The target is an ArsR family transcriptional regulator from Zetaproteobacteria.

Target sequence: MELLHLFKGLADPVRLRITHLLSQRDELCVCHLTDALSLPQSTVSRHLNTLRSSGLVQAERRGKWVYYCMAHANAHVDVLSALIRQSAIADEELQQDLENLNESIC

Starting nanobody, numbered sequentially along the chain: QVQLVESGGGLVQPGGRLRLSCAASGFTFSIYPYQWYRQSPGTERELVAAIKNNDGDTDYGDSVKGRFTISRDNAKTTVYLEMNSLKPEDTATYYCSAYDVWRTYWGRGTQVTVSS

The two are predicted to dock like this:
Amino acid sequence: MELLHLFKGLADPVRLRITHLLSQRDELCVCHLTDALSLPQSTVSRHLNTLRSSGLVQAERRGKWVYYCMAHANAHVDVLSALIRQSAIADEELQQDLENLNESIC
Amino acid sequence: QVQLVESGGGLVQPGGRLRLSCAASGFTFSIYPYQWYRQSPGTERELVAAIKNNDGDTDYGDSVKGRFTISRDNAKTTVYLEMNSLKPEDTATYYCSAYDVWRTYWGRGTQVTVSS
Repeated sequence: MELLHLFKGLADPVRLRITHLLSQRDELCVCHLTDALSLPQSTVSRHLNTLRSSGLVQAERRGKWVYYCMAHANAHVDVLSALIRQSAIADEELQQDLENLNESIC
Repeated sequence: QVQLVESGGGLVQPGGRLRLSCAASGFTFSIYPYQWYRQSPGTERELVAAIKNNDGDTDYGDSVKGRFTISRDNAKTTVYLEMNSLKPEDTATYYCSAYDVWRTYWGRGTQVTVSS
């Protein structure tokens, strides 16, 4: 049940914040996610693993660094990304995360 | 707007050396990571080297470790790839890229040909 796994992956406040940021960029390195969310890297990495297992995101290693993006090849993921971006317009926490991301330095 | 311009490619014999340069403009260069990638016809782009802020944190593809060195000069806004002990397998178009937290930007590439 592919769609159920996608919804289960999104059913968490931190994972929703991560996917929102990923939906706004072509790709993000983990360090920028931890900066934007103000969460420990271990917490962010655990949630990224869950998102990847659910089929929502993909990872690419570039040497010792890992970059994540939304899993664009899945049409359901594209629809969910658009929904998240639309719902985030009026969400103060999601907008704050995006503002923090814009100032992140790694 | 971001611009990346590679130079320094050319024809060299096996065992030779080259120095590639990537001149960057359009963003704060000292705080963003840079990479060198290469691609031969019929293959996927592969990571050659990556560097984060300053010269402190680098990584390399397995096939070039010990032979290639990436570095950056923030005053000149330029990234370098020192290529030593060149092999025919290093023949490729070499691309400079930069990541600004929005996306990865690419230069047009410079050709390196290693042949005897």

All structures here, and all verdicts on whether a swap helps, harms or preserves binding, come from computation rather than measurement.

## Design 1: D57S and R103Y

Swapping D57S in CDR2 and R103Y in CDR3 is predicted to be deleterious. Each removes a charge from the binder, but neither this design nor the starting one can be placed reliably on the target, so contacts offer no explanation. The starting nanobody remains the working design.

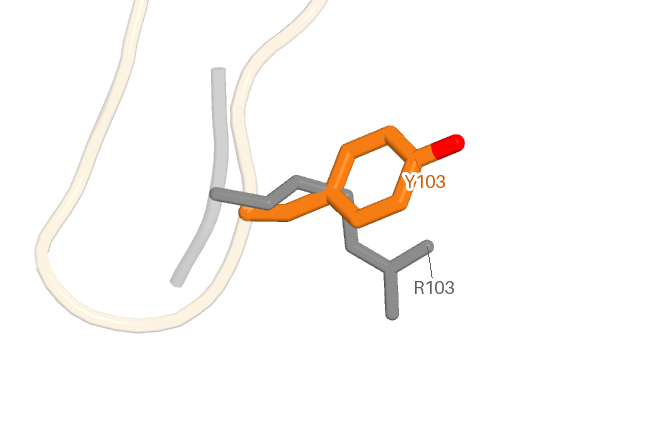
R103Y, with the old binder laid onto the new pose, shows the old side chain in gray and the new in orange; target residues, blue elsewhere, are too distant to draw. Dashes in these pictures mark polar contacts in a single prediction; only those that persist from model to model count as bonds in the text.

## Design 2: Q35D and V101Q

With Q35D in CDR1 and V101Q in CDR3, the design scores below the start. The binder gains an acid and trades a small hydrophobic side chain for a longer amide. There is still no trustworthy pose to interpret, and both swaps are dropped.

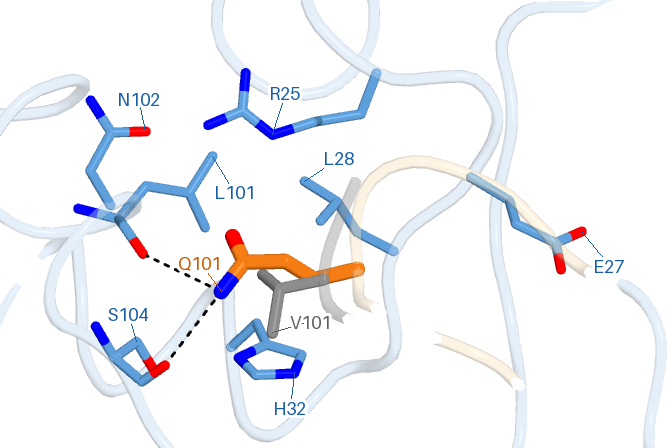
V101Q is shown with target residues including R25, L28, H32 and L101.

## Design 3: A50N and K52D

Predicted binding is reduced by A50N and K52D. Together they add an amide to CDR2 and reverse a nearby charge. The binding mode stays undefined, so we cannot tie the loss to any contact, and we keep the starting sequence.

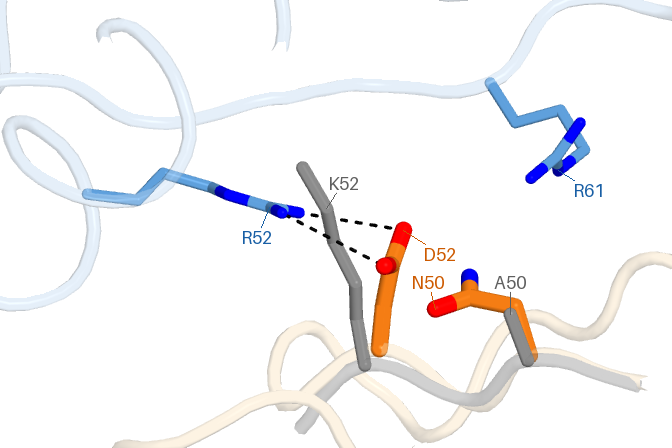
Binder swaps K52D and A50N appear near target R52 and R61, with the old binder laid onto the new pose.

## Design 4: K52R, N53A and V101P

Combining K52R, N53A and V101P ranks far higher than the start, and this becomes the working design. A well-defined pose now appears. In CDR2, R52 lies against target W65 and C106, while the binder's A53 hydrogen bonds to that cysteine, backbone to backbone. In CDR3, P101 nestles against target R25, L28 and H32, with main-chain hydrogen bonding to target D26 and E27.

Proline may hold CDR3 in a shape that fits this target loop, and arginine's flat guanidinium group suits a tryptophan ring. The swaps arrive together, though, so none can take the credit alone.

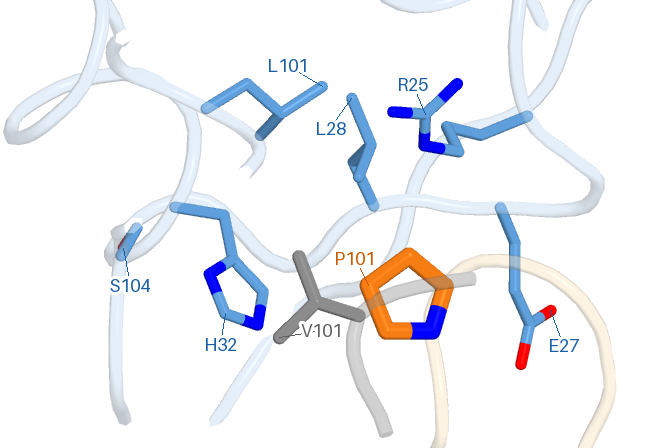
V101P is shown among target residues including R25, E27, L28 and H32.

## Design 5: A53H, T58D and P101D

The set A53H, T58D and P101D is predicted to be strongly deleterious. The pose becomes uncertain, where before the binder's A53 bonded to target C106, its T58 backbone to target K64, and its P101 to the backbone of target D26 and E27. An aspartate near those acids could be repelled, and it lacks proline's rigidity, but the CDR2 swaps may also contribute.

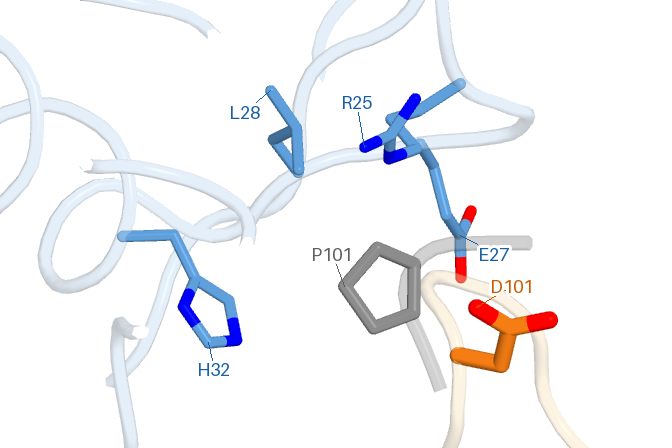
P101D, laid onto the working design's pose, is shown with target R25, E27, L28 and H32.

## Design 6: I31T and T104S

I31T and T104S leave predicted binding essentially unchanged. The binder's T31 rests against target I105 as the isoleucine did, and its S104, like the threonine, only grazes target E27. The smaller side chains seem to do the same jobs in this pose. Design 4 stays the working design.

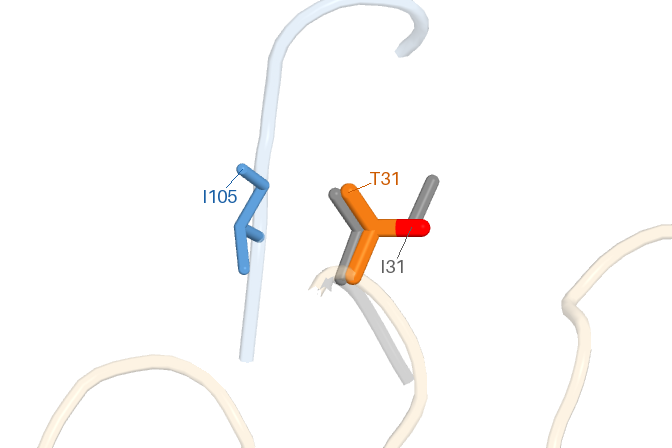
I31T is shown beside target I105.

## Design 7: P33I and D59E

Predicted binding improves with P33I and D59E, and both are carried forward. In CDR1, P33 touched target C106, whereas I33 lies against target W65, a sensible partner for a branched hydrocarbon. The binder's E59 gives up W65 but keeps the contacts with target G63 and K64, including the hydrogen bond to that lysine's backbone.

The neighbors shift too. Binder F29 now meets target N102, and binder Y32 meets target C29 and C31, while binder I31, R52 and A53 release their contacts at target I105 and C106. The gain may reflect this reseating of CDR1 as much as either new side chain.

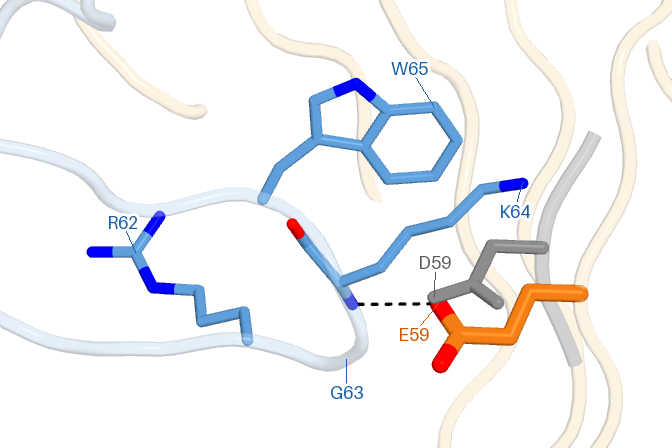
D59E is shown with target R62, G63, K64 and W65.

## Design 8: R52W and T104Y

R52W with T104Y scores far below the working design and leaves no dependable pose. Binder R52 had covered target W65, and binder T104 had settled into hydrogen bonds with target E27 and R62. Tyrosine keeps a hydroxyl but carries it much farther out, and tryptophan replaces a flexible cation with a rigid ring system. Either could be too bulky for its site.

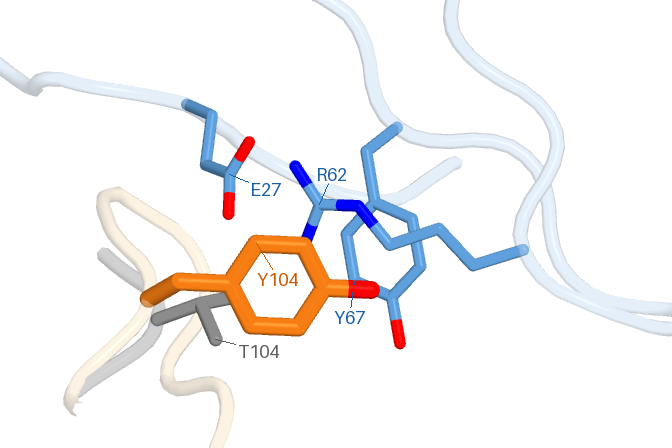
T104Y, laid onto the working design's pose, is shown with target E27, R62 and Y67.

## Design 9: F29A and S30F

F29A and S30F move a phenylalanine one step along CDR1, and the design ranks lower. The new F30 makes fuller contact with target I105 than serine did, but the binder's A29 no longer reaches target N102. The backbone bond from binder T58 to target K64 also disappears. The added packing apparently does not repay these losses.

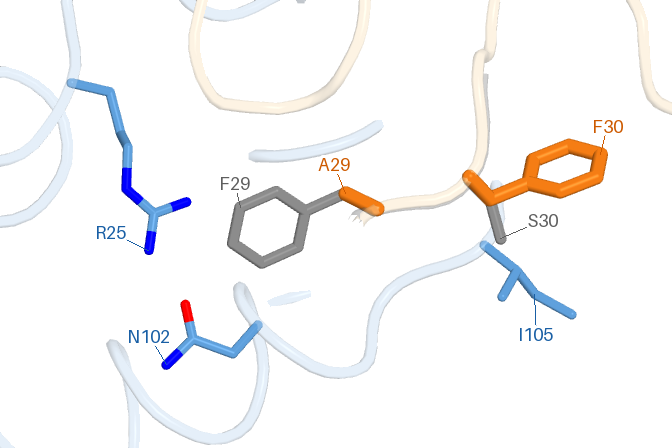
F29A and S30F are shown with target R25, N102 and I105.

## Design 10: S30R, R52P and Y99W

Predicted binding falls sharply with S30R, R52P and Y99W, and the binder's placement becomes unclear. Its Y99 had sat among target E27, L28, C29, H32 and Y67, hydrogen bonding to the histidine and the cysteine's backbone. Tryptophan is larger and has no hydroxyl, so it probably cannot reproduce that fit. Proline at binder 52 also removes the long side chain that met target W65, so the cause may be shared.

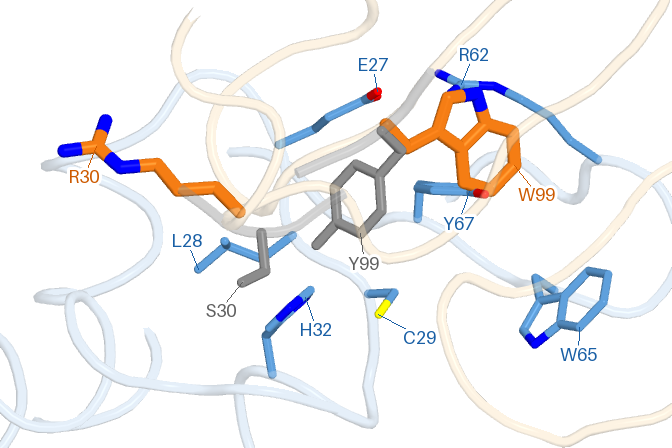
Y99W and S30R, laid onto the working design's pose, appear with target residues including E27, C29, H32 and Y67.

## Design 11: Y32W and E59A

Y32W and E59A together rank far lower, again without a reliable pose. Binder Y32 had fitted against target C29, C31, H32 and C106, where an indole may be too large. Alanine at binder 59 removes an acid that lay alongside target K64. We cannot separate the two effects.

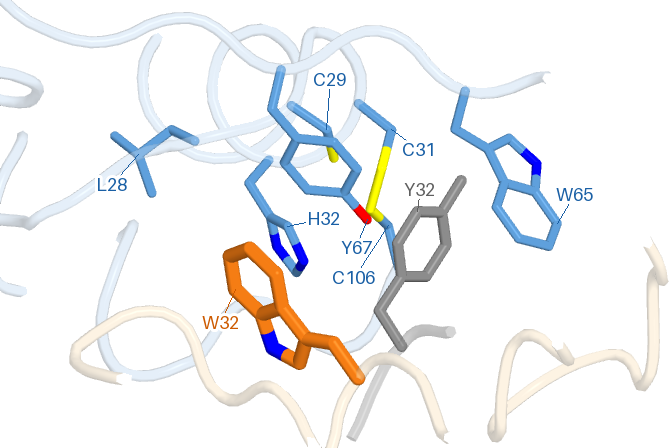
Y32W is shown with target residues including C29, C31, H32 and C106.

## Design 12: Y32I and I33F

The pair Y32I and I33F is predicted to be highly deleterious. Binder I32 loses tyrosine's contacts with target C29 and C31 and extends toward target I105. Binder F33 picks up those cysteines while still touching target W65.

That looks like a fair exchange, but binder E59 loses its bond to the target K64 backbone, and binder Y99 and P101 slip off target E27 and H32, respectively. Moving the aromatic ring seems to unsettle the other loops, despite some new contacts there.

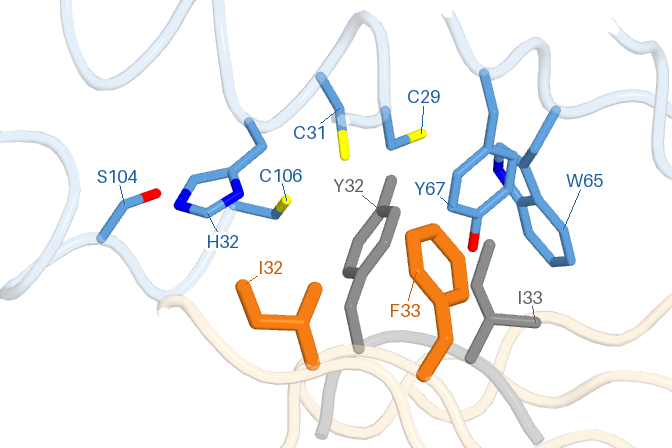
Y32I and I33F are shown with target residues including C29, C31, H32 and W65.

## Design 13: R103Y and T104K

With R103Y and T104K, predicted binding is greatly reduced and the pose is unresolved. Binder R103 had formed a salt bridge with target D26, which tyrosine cannot replace. Binder T104 had linked target E27 and R62. A lysine might suit the glutamate, but it is long and would bring positive charge near the arginine.

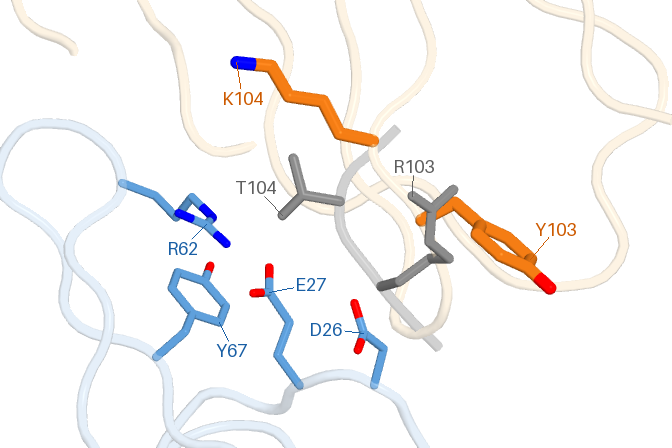
T104K and R103Y are shown with target D26, E27, R62 and Y67.

## Design 14: I33D, P101V and R103G

This design, carrying I33D, P101V and R103G, scores far below the working design. Binder D33 hydrogen bonds to target Y67 in place of the nonpolar contact with target W65. Binder V101 keeps proline's contacts and adds target L28, but glycine forfeits the salt bridge to target D26.

New contacts form around target R62 and W65, while CDR1 lets go of target N102, C29 and C31. The binder appears to shift into a less favorable seat.

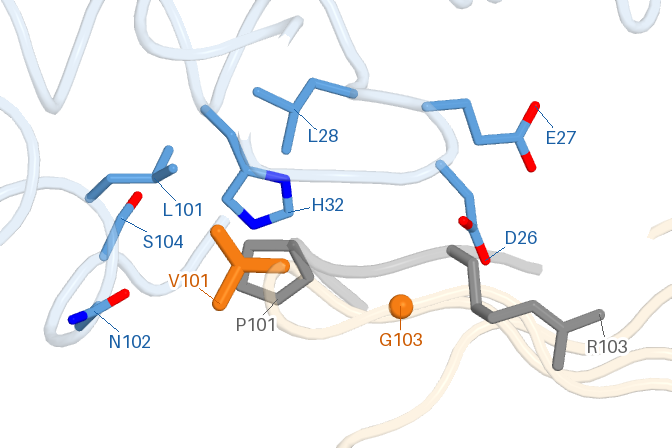
P101V and R103G are shown with target residues including D26, L28, H32 and L101.

## Design 15: D57M and W102Q

D57M plus W102Q is predicted to be strongly deleterious. The methionine touches target W65 but gives up aspartate's salt bridge to target K64. The glutamine stays against target R25 and even hydrogen bonds to it, yet the main-chain pairing with target D26 and E27 is lost, including the backbone bond from binder T104. The new side-chain contacts look like poor substitutes for that pairing and the salt bridge.

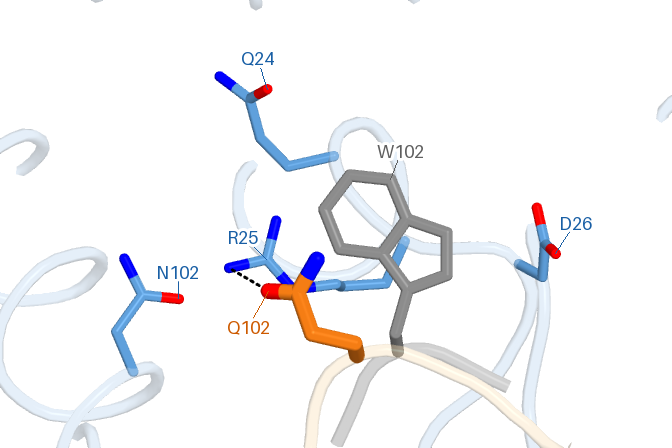
W102Q is shown with target Q24, R25, D26 and N102.

## Design 16: N54K and E59D

N54K and E59D score above design 7 and give the new working design. Binder N54 had bonded to the backbone of target C106; the lysine lies along that residue and bonds to the backbone of target I105. Its reach and positive charge may suit the end of the target chain. Binder 59 returns to aspartate with the same contacts, so the visible change is at 54, although neither swap is tested alone.

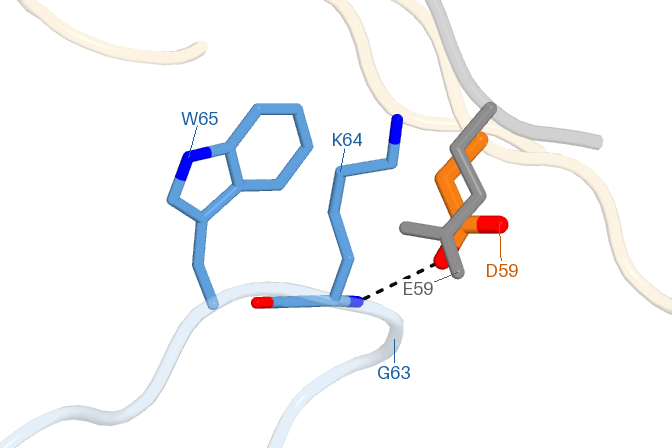
E59D is shown with target G63, K64 and W65.

## Design 17: T58K and P101H

Introducing T58K and P101H greatly reduces predicted binding. Binder K58 retains the bond to target K64, as a main-chain interaction can. The histidine keeps proline's contact with target H32 and adds target L101.

The losses lie elsewhere: binder F29 leaves target N102, binder Y32 leaves target C31, and binder Y99 trades its hydrogen bond to target H32 for one to the target E27 backbone. A larger, less constrained residue at 101 may displace these aromatics.

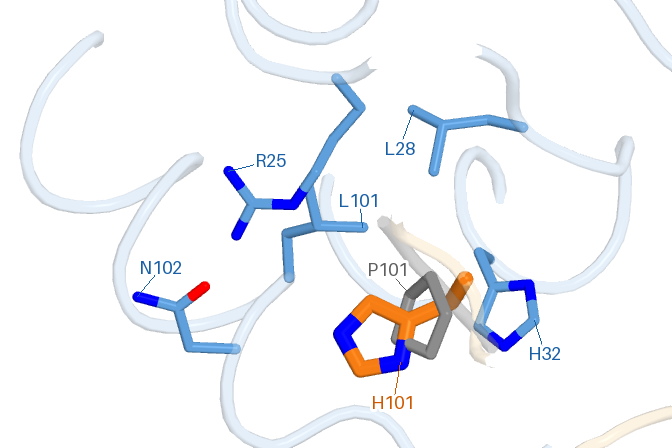
P101H is shown with target R25, L28, H32, L101 and N102.

## Design 18: D59S and P101V

The design with D59S and P101V ranks far lower than the working design. Locally, little looks amiss: serine keeps the bond to the target K64 backbone, and valine adds contacts with target R25 and L101. But as in design 14, binder Y37 and L47 engage target R62 while CDR1 loses target N102, C29 and C31. Both designs contain P101V, which suggests that proline helps set the binder's orientation.

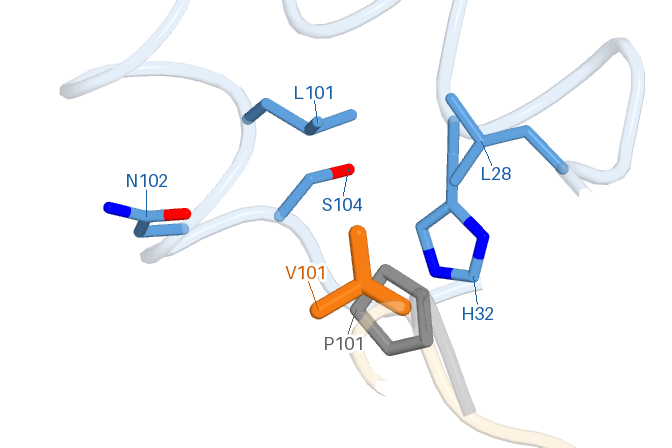
P101V is shown with target residues including L28, H32, L101 and N102.

## What the target wants

The best design overall is design 16, which ranks far higher than the start and has a confidently predicted interface. It carries P33I, K52R, N53A, N54K and V101P.

Final sequence: QVQLVESGGGLVQPGGRLRLSCAASGFTFSIYIYQWYRQSPGTERELVAAIRAKDGDTDYGDSVKGRFTISRDNAKTTVYLEMNSLKPEDTATYYCSAYDPWRTYWGRGTQVTVSS

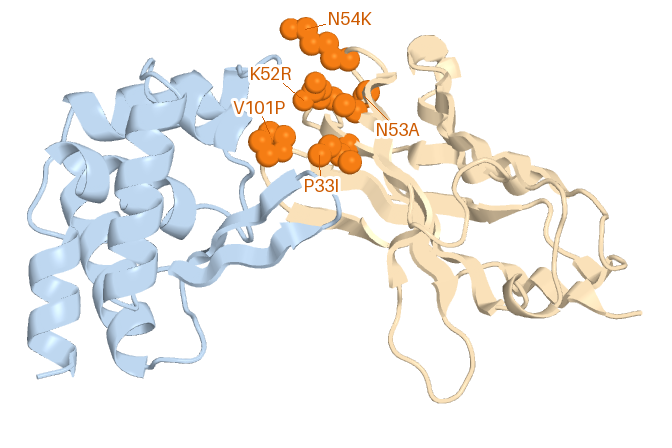
The final complex shows the target in pale blue and the binder in pale orange, with side chains that differ from the start as orange spheres.

The predictions favor a CDR3 that pairs its backbone with target D26 and E27. On the binder, that goes with tyrosine at 99, bonding to target C29 and H32; proline at 101; tryptophan at 102 against target R25; arginine at 103 for target D26; and a small hydroxyl side chain at 104 near target E27 and R62.

Around target K64 and W65, they favor acids at binder 57 and 59 beside the lysine, a backbone bond from binder 58, and binder I33, A50 and R52 against the tryptophan. Binder Y32 covers target C29 and C31, binder F29 meets target N102, and binder K54 reaches the target's C terminus.

They disfavor replacing the binder's P101, enlarging its tyrosines, shifting the CDR1 aromatics, crowding position 104 or removing the salt bridges. Since swaps always come in groups, these preferences are inferences. Still, a new local contact repeatedly fails to improve predicted binding when backbone pairing or the seating of CDR1 on the target's cysteines is lost with it.